# Designing an antibody Fv against a DUF3189 family protein

Our target is a DUF3189 family protein from Alkaliphilus.

Target sequence: MKYIYVFKKNDYAALLAAYIHLKMDYKHIKTKAIEPMKLFFMGIDHKLNEVYIIKSSCKIKILINILNGLATIFNHSIIIINLSKYDSFFYRINKKELNRSINKRMLEWRL

Starting Fv, numbered sequentially along each chain: VH: QVQLVQSGAEVKKPGSSVKVSCKASGGTSRIYFISWVRQAPGQGLEWMGRILVIKGTTNYAQKFQGRVTITADKSTSTAYMELSSLRSEDTAVYYCARTDLLKKPGSFMLAYWGQGTLVTVSS VL: DIQMTQSPSSVSASVGDRVTITCRASQGISDNLAWYQQTPGKAPKLLIYAADDLESGVPSRFSGSGSGTDFTLTISSLQPEDFATYYCQQGDVESSTFGPGTKVDIK

Structure prediction before any mutation:
Amino acid sequence: MKYIYVFKKNDYAALLAAYIHLKMDYKHIKTKAIEPMKLFFMGIDHKLNEVYIIKSSCKIKILINILNGLATIFNHSIIIINLSKYDSFFYRINKKELNRSINKRMLEWRL
Amino acid sequence: QVQLVQSGAEVKKPGSSVKVSCKASGGTSRIYFISWVRQAPGQGLEWMGRILVIKGTTNYAQKFQGRVTITADKSTSTAYMELSSLRSEDTAVYYCARTDLLKKPGSFMLAYWGQGTLVTVSS
Amino acid sequence: DIQMTQSPSSVSASVGDRVTITCRASQGISDNLAWYQQTPGKAPKLLIYAADDLESGVPSRFSGSGSGTDFTLTISSLQPEDFATYYCQQGDVESSTFGPGTKVDIK
């Protein structure tokens, strides 16, 4: 299974989601600008799923359609996690609330 | 603590194949890559490919696609690199190296290296 | 595959000198860059990963910087054991590429 976290504005949120998914220590994440429209491999989880992030330069729904089309062509099983909720100004400046929200969602998905 | 021990030096004729082994010991992660990197005499490092040992999935450098096969036996923690249709320019030291994926997400650094295996191709 | 270049190809330096080596990627690689030291007859040794993270046990005179396409390895005060060849390396999910190397010789 391939998990693909899609986002547009909040690079920290994407890194945080990947670290939490991989059960990695996220207190020292260095936020560097992520190159858009490139699939970045982040790691393998304990269930042997692959974890990726991708920054969109277009509307998120367009990127999701592209990713689903590529998965069909290459016969890959993918799960797309849309992080656009965290693009808001509130979540870009409130890392404590961002951390709480992402951790809650990961628990709800049992990832 | 992680140690990578490679098989011994080999002398091969052109047109033949060589298979080099790399046994990993130590370490706490079961999720890691083994890469193969060669170095011809007096030359730089050349990445050949890698395997994700737990899944058996491989990636190869374009230059070696079709000639190199990387495999692993996770029960013995041993990776193998086989290079076919050997030529004299394949004379090199062949290294295995390990990336632990839990050290830094998204990073592909080669933290641990084997001692190297000299493969000499001569007629 | 991504091409990596290094500059200079070689440098002659004295103990105590500051040495700067640069590495350029043919396309953006974020901070997915590592630096290695190799002395003759030995396997390479990881110095720096993620562009600027110092590997455990590596002396603090080694430092890395850069992101995107342009990267730098700096040795602040060269020591006798630092005469070696230095390689940069990038990696992604599909492939990895080394730079051609920079030889640091005694002047």

Every structure and outcome here comes from computation, and none is measured in an experiment.

## Trial 1: heavy lysine 103 to asparagine

We begin in CDR-H3 by changing heavy lysine 103 to asparagine, and the modelled interface deteriorates sharply. Heavy Lys103 only grazes target Met24, yet with asparagine no reliable binding pose emerges. So faint a contact does not explain the loss. The starting design remains the running best.

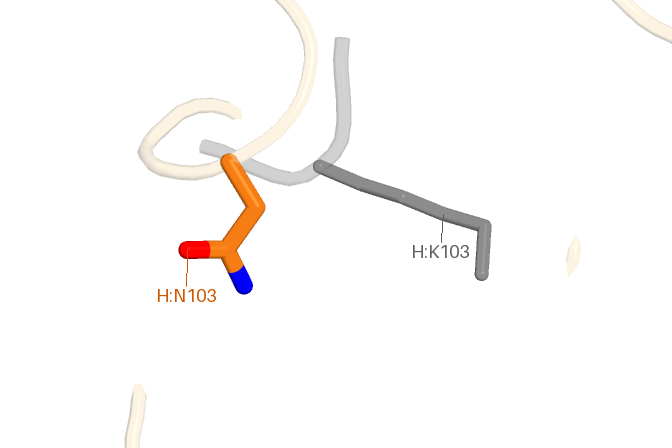
Heavy lysine 103 to asparagine, with no target residue near enough to draw; close-ups show old side chains in gray, new ones in orange and target residues in blue. Dashes in these pictures mark polar contacts in a single prediction; only those that persist from model to model count as bonds in the text.

## Trial 2: heavy leucine 102 to arginine

Next door, heavy leucine 102 becomes arginine, and predicted affinity increases. The leucine rests against Met24 in a target loop. Arginine keeps that contact and adds a hydrogen bond to the backbone of target Leu22, although heavy Phe33 loses touch with target Phe41. Arginine probably suits this spot because its long stem can pack while its tip donates hydrogen bonds. We carry this mutation forward in the running best.

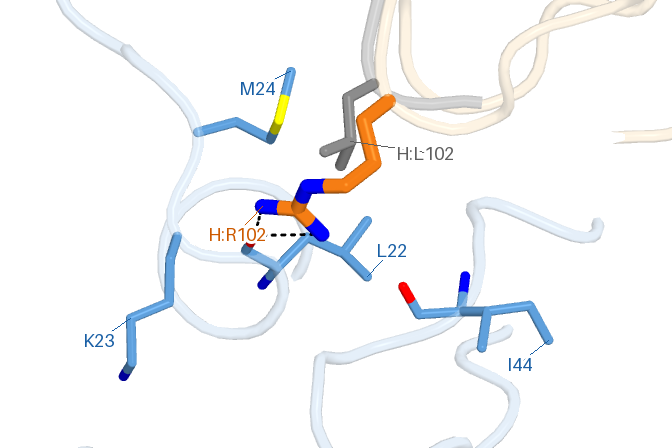
Heavy leucine 102 to arginine, beside target Leu22, Lys23, Met24 and Ile44.

## Trial 3: heavy proline 105 to glycine

When heavy proline 105 becomes glycine, predicted affinity decreases steeply. This CDR-H3 proline nestles among target Tyr19, Leu22, Met24 and Met42, a hydrophobic patch where helix, loop and strand meet. With glycine, we get no dependable pose. Removing the ring plausibly both uncovers the patch and loosens the binder's loop. We keep proline.

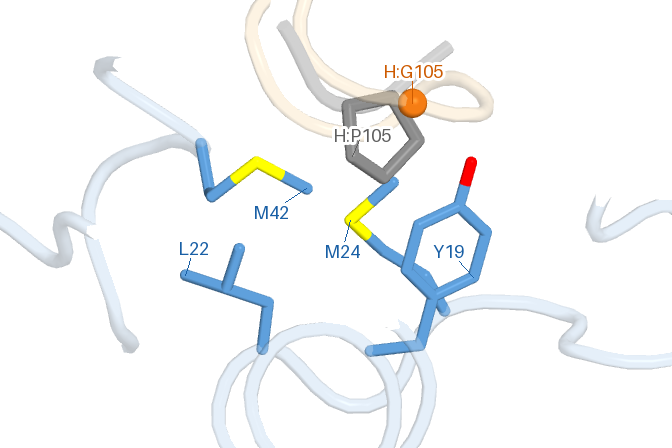
Heavy proline 105 to glycine, with target Tyr19, Leu22, Met24 and Met42.

## Trial 4: heavy proline 105 to leucine and phenylalanine 108 to isoleucine

Now we pair heavy proline 105 to leucine with heavy phenylalanine 108 to isoleucine. The modelled interface deteriorates. Heavy Leu105 covers much of the same patch but misses target Met42, while heavy Ile108 takes over the contact with target Phe41.

Farther away, salt bridges break between heavy Lys55 and target Glu50 and between light Asp52 and target Lys32. Heavy Lys104 also approaches the like-charged target Lys30. We cannot divide the blame between the mutations, and neither is kept.

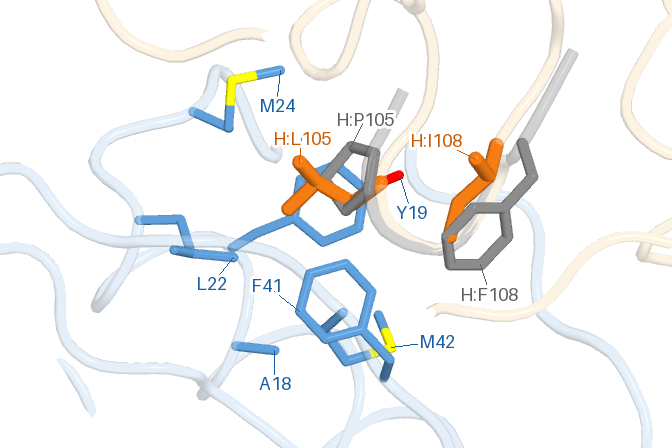
Heavy proline 105 to leucine and phenylalanine 108 to isoleucine, with target Ala18, Tyr19, Leu22, Met24, Phe41 and Met42.

## Trial 5: light glutamine 27 to serine

Over in CDR-L1, changing light glutamine 27 to serine leaves predicted affinity about the same. The glutamine only brushes target Lys38, and the shorter serine makes no lasting contact, so there seems to be little at stake. The running best retains glutamine.

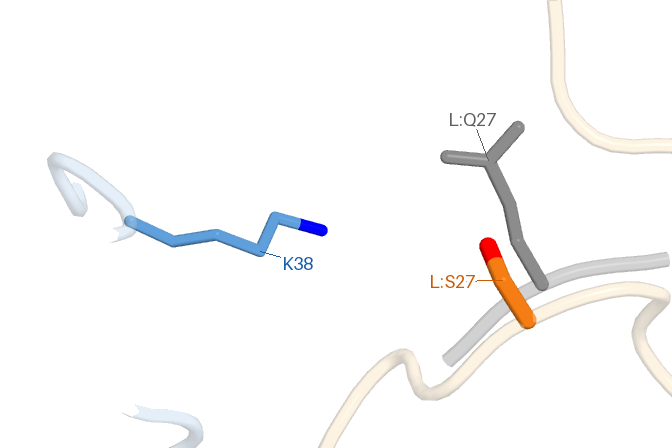
Light glutamine 27 to serine, near target Lys38.

## Trial 6: heavy proline 105 to isoleucine

Here heavy proline 105 becomes isoleucine, and predicted affinity decreases. Isoleucine touches everything the proline does and reaches target Ala18 as well, so lost contacts cannot be the explanation. A reasonable inference is that proline also holds CDR-H3 in a useful shape, which extra hydrophobic surface cannot replace. Proline stays.

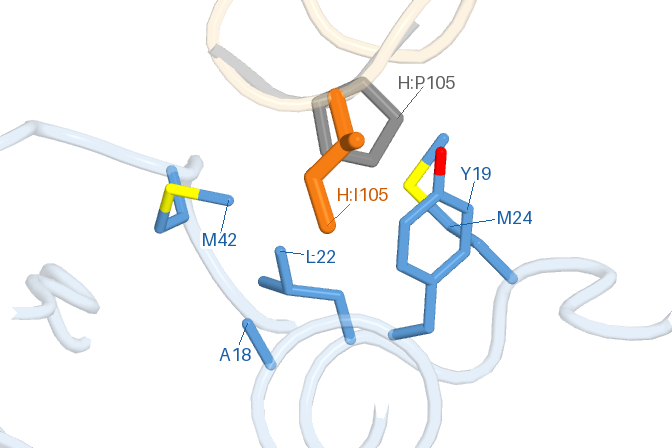
Heavy proline 105 to isoleucine, among target Ala18, Tyr19, Leu22, Met24 and Met42.

## Trial 7: light serine 30 to glutamate and alanine 50 to serine

Changing light serine 30 to glutamate along with light alanine 50 to serine brings a large deterioration in the modelled interface. Like the serine it replaces, light Glu30 lies against target Phe40, but it puts a negative charge near target Glu35. In CDR-L2, the backbone hydrogen bond from position 50 to target Lys32 disappears, as does the salt bridge from light Asp52 to that lysine. Either repulsion or the disturbed grip on Lys32 could be responsible. We drop both mutations.

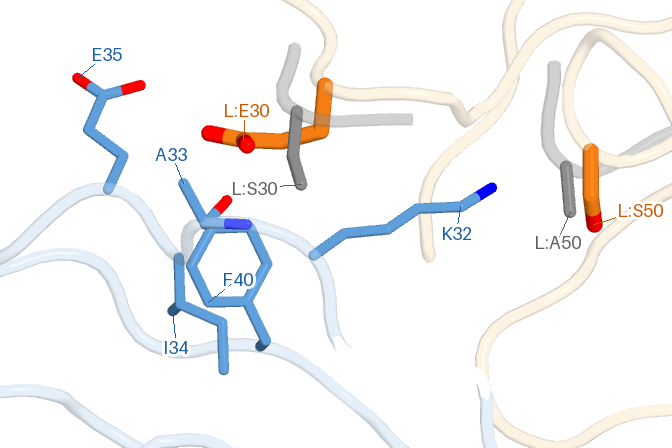
Light serine 30 to glutamate and alanine 50 to serine, with target Lys32, Ala33, Ile34, Glu35 and Phe40.

## Trial 8: heavy glycine 106 to tryptophan

With heavy glycine 106 changed to tryptophan, predicted affinity decreases greatly. The glycine forms a backbone-to-backbone hydrogen bond with Met42 on a target strand. Tryptophan leans on target Leu15, Tyr19 and Met42, but that bond is gone, and heavy Arg102 comes off target Met24. The bulky ring probably prevents the close approach that backbone pairing needs. We keep glycine.

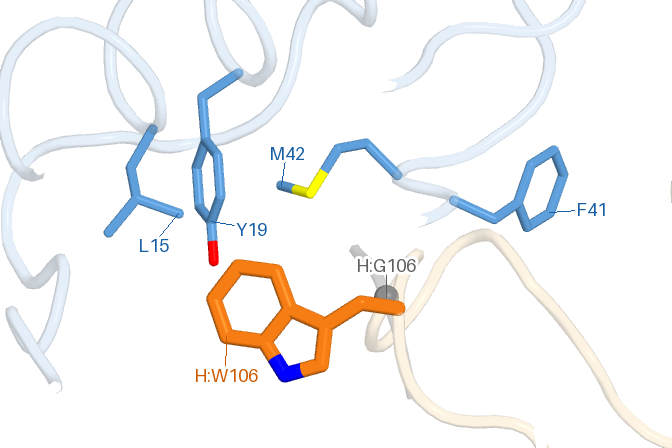
Heavy glycine 106 to tryptophan, with target Leu15, Tyr19, Phe41 and Met42.

## Trial 9: heavy lysine 55 to arginine and lysine 103 to asparagine

We combine heavy lysine 55 to arginine with heavy lysine 103 to asparagine, and the modelled interface deteriorates severely. From CDR-H2, heavy Lys55 lies along target Leu48, hydrogen-bonds to its backbone and pairs with target Glu50. The double mutant has no trustworthy pose. Since heavy Asn103 alone does the same to the starting design, we learn little about the arginine. Neither goes forward.

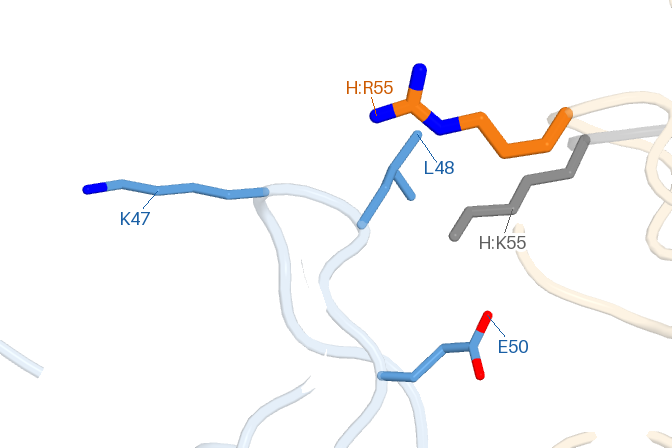
Heavy lysine 55 to arginine, near target Lys47, Leu48 and Glu50.

## Trial 10: heavy phenylalanine 108 to tyrosine and light aspartate 52 to glutamate

Next come heavy phenylalanine 108 to tyrosine and light aspartate 52 to glutamate. Predicted affinity decreases. Tyrosine still meets target Phe41, now joined by heavy Phe33 and Leu101, and glutamate still forms salt bridges with target Lys30 and Lys32. The contacts do not account for this result, and the running best stands.

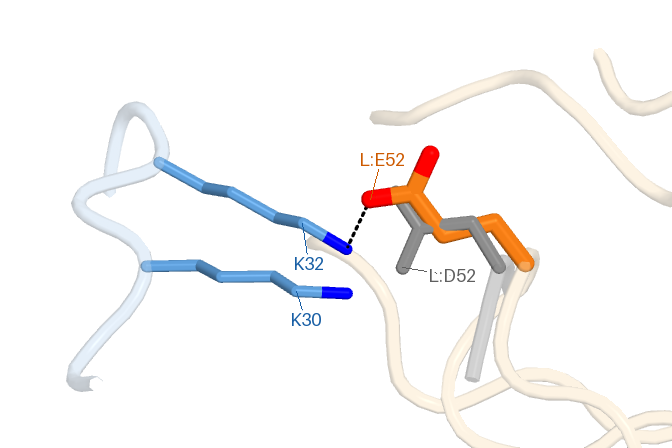
Light aspartate 52 to glutamate, with target Lys30 and Lys32.

## Trial 11: heavy leucine 52 to isoleucine

Turning heavy leucine 52 to isoleucine makes no appreciable difference to the modelled interface. Both isomers sit against target Ile44, though heavy Lys55 slips off target Leu48. This CDR-H2 position appears to accept either hydrophobic shape. We stay with leucine.

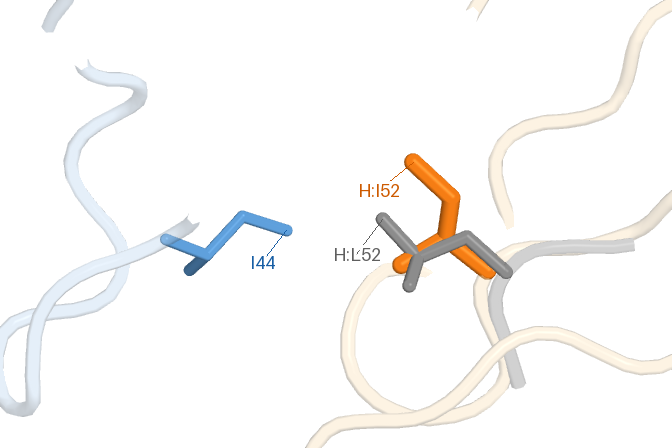
Heavy leucine 52 to isoleucine, against target Ile44.

## Trial 12: heavy leucine 101 to phenylalanine and proline 105 to serine

Together, heavy leucine 101 to phenylalanine and heavy proline 105 to serine cause a major decrease in predicted affinity. In the running best, heavy Leu101 only skims target Phe41 and Ile44, while heavy Pro105 covers the hydrophobic patch. The mutant finds no convincing pose. Losing proline fits the earlier results, but phenylalanine may contribute too. Both are set aside.

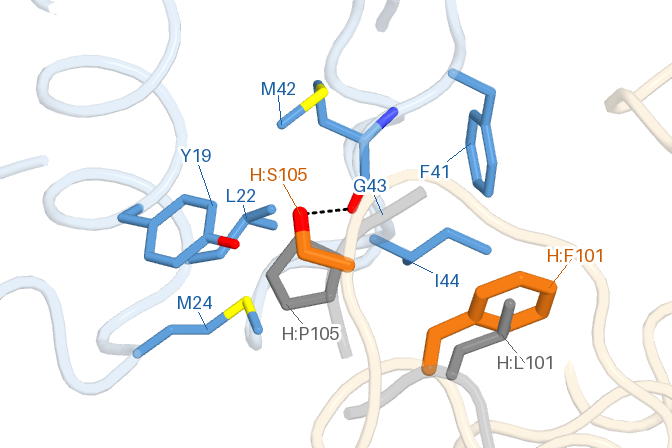
Heavy proline 105 to serine and leucine 101 to phenylalanine, with target Tyr19, Leu22, Met24, Phe41, Met42, Gly43 and Ile44.

## Trial 13: heavy arginine 30 to serine and glycine 106 to isoleucine

We change heavy arginine 30 to serine and heavy glycine 106 to isoleucine, and the modelled interface deteriorates drastically. No reliable pose remains. Heavy Arg30, in CDR-H1, hardly reaches target His46 in the running best, so suspicion falls on crowding at the backbone bond between heavy Gly106 and target Met42. That agrees with the tryptophan result, though this pair cannot prove it. We keep neither.

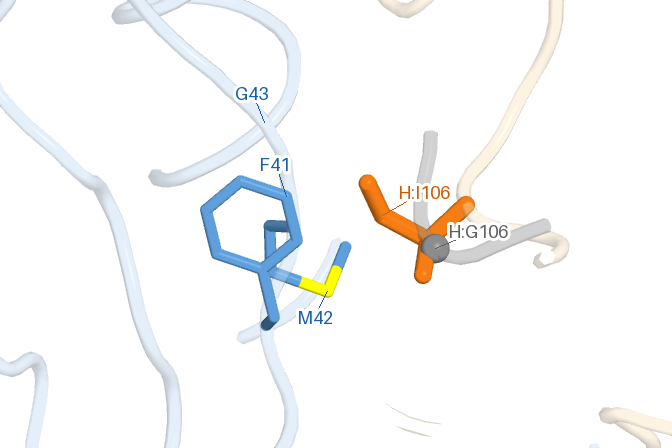
Heavy glycine 106 to isoleucine, beside target Phe41, Met42 and Gly43.

## Trial 14: light alanine 50 to proline

Predicted affinity decreases sharply when light alanine 50 becomes proline. The alanine's backbone hydrogen bond to target Lys32 vanishes, and heavy Pro105 loses target Leu22. New contacts, including a hydrogen bond from light Ser30 to the backbone of target Ala33, do not compensate. Serine at position 50 also comes with loss of the Lys32 bond, suggesting that its geometry is easily upset. Alanine stays.

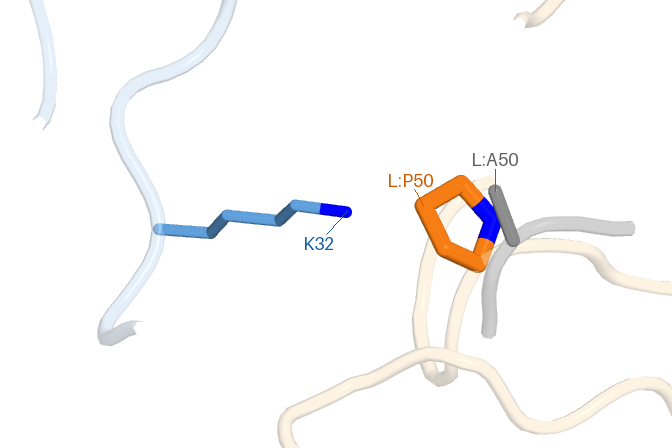
Light alanine 50 to proline, next to target Lys32.

## Trial 15: heavy phenylalanine 108 to leucine and light asparagine 32 to glutamine

With heavy phenylalanine 108 to leucine and light asparagine 32 to glutamine, the modelled interface improves. Leucine maintains the contact with target Phe41. Glutamine, a methylene longer than asparagine, settles against target Phe40, which was previously just within reach. Heavy Phe33 also regains target Phe41, and light Ser30 hydrogen-bonds to the backbone of target Ala33. A closer fit around these aromatic rings is plausible, but neither mutation can claim sole credit. Both enter the running best.

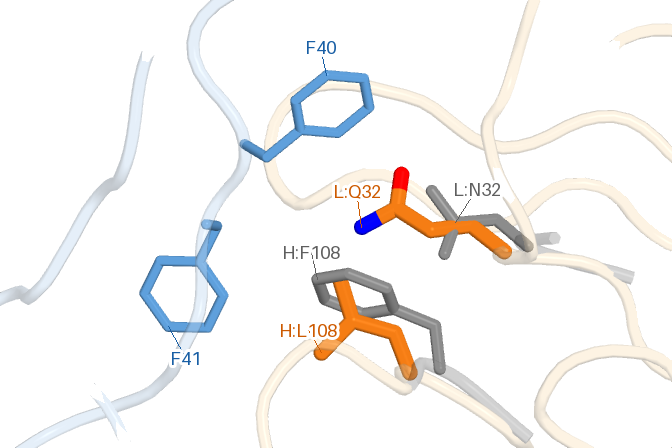
Heavy phenylalanine 108 to leucine and light asparagine 32 to glutamine, with target Phe40 and Phe41.

## The overall best design

The overall best carries heavy Arg102, heavy Leu108 and light Gln32. Its modelled interface is confidently placed and greatly improved over the start.

Its sequence: VH: QVQLVQSGAEVKKPGSSVKVSCKASGGTSRIYFISWVRQAPGQGLEWMGRILVIKGTTNYAQKFQGRVTITADKSTSTAYMELSSLRSEDTAVYYCARTDLRKKPGSLMLAYWGQGTLVTVSS VL: DIQMTQSPSSVSASVGDRVTITCRASQGISDQLAWYQQTPGKAPKLLIYAADDLESGVPSRFSGSGSGTDFTLTISSLQPEDFATYYCQQGDVESSTFGPGTKVDIK

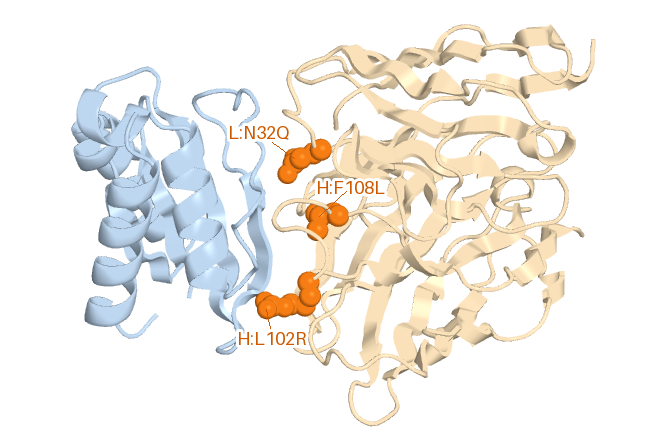
The whole final complex, with the target pale blue, the binder pale orange and side chains that differ from the start as orange spheres.

## What this target wants from a binder

In CDR-H3, the predictions favor proline at heavy 105 against target Tyr19, Leu22 and Met24, and glycine at heavy 106 for backbone pairing with target Met42. They favor arginine at heavy 102, which in the best design hydrogen-bonds to the backbone of target Leu22 and Lys23.

Along the target's strands, they favor nonpolar contact: heavy Phe33, heavy Leu108 and light Val93 on Phe41, and heavy Ile31, Leu52 and Ile54 across Ile44 and Leu48. Light Gln32, tested only alongside heavy Leu108, covers target Phe40. For target Lys30 and Lys32, the favored design offers the acidic light Asp31, Asp52 and Asp53, plus the backbone of light Ala50.

The predictions argue against replacing heavy Pro105, adding bulk at heavy 106, or placing asparagine at heavy 103 or proline at light 50. More tentatively, they discourage negative charge near target Glu35. Here, extra contacts tend not to raise predicted affinity when they come at the expense of backbone hydrogen bonds.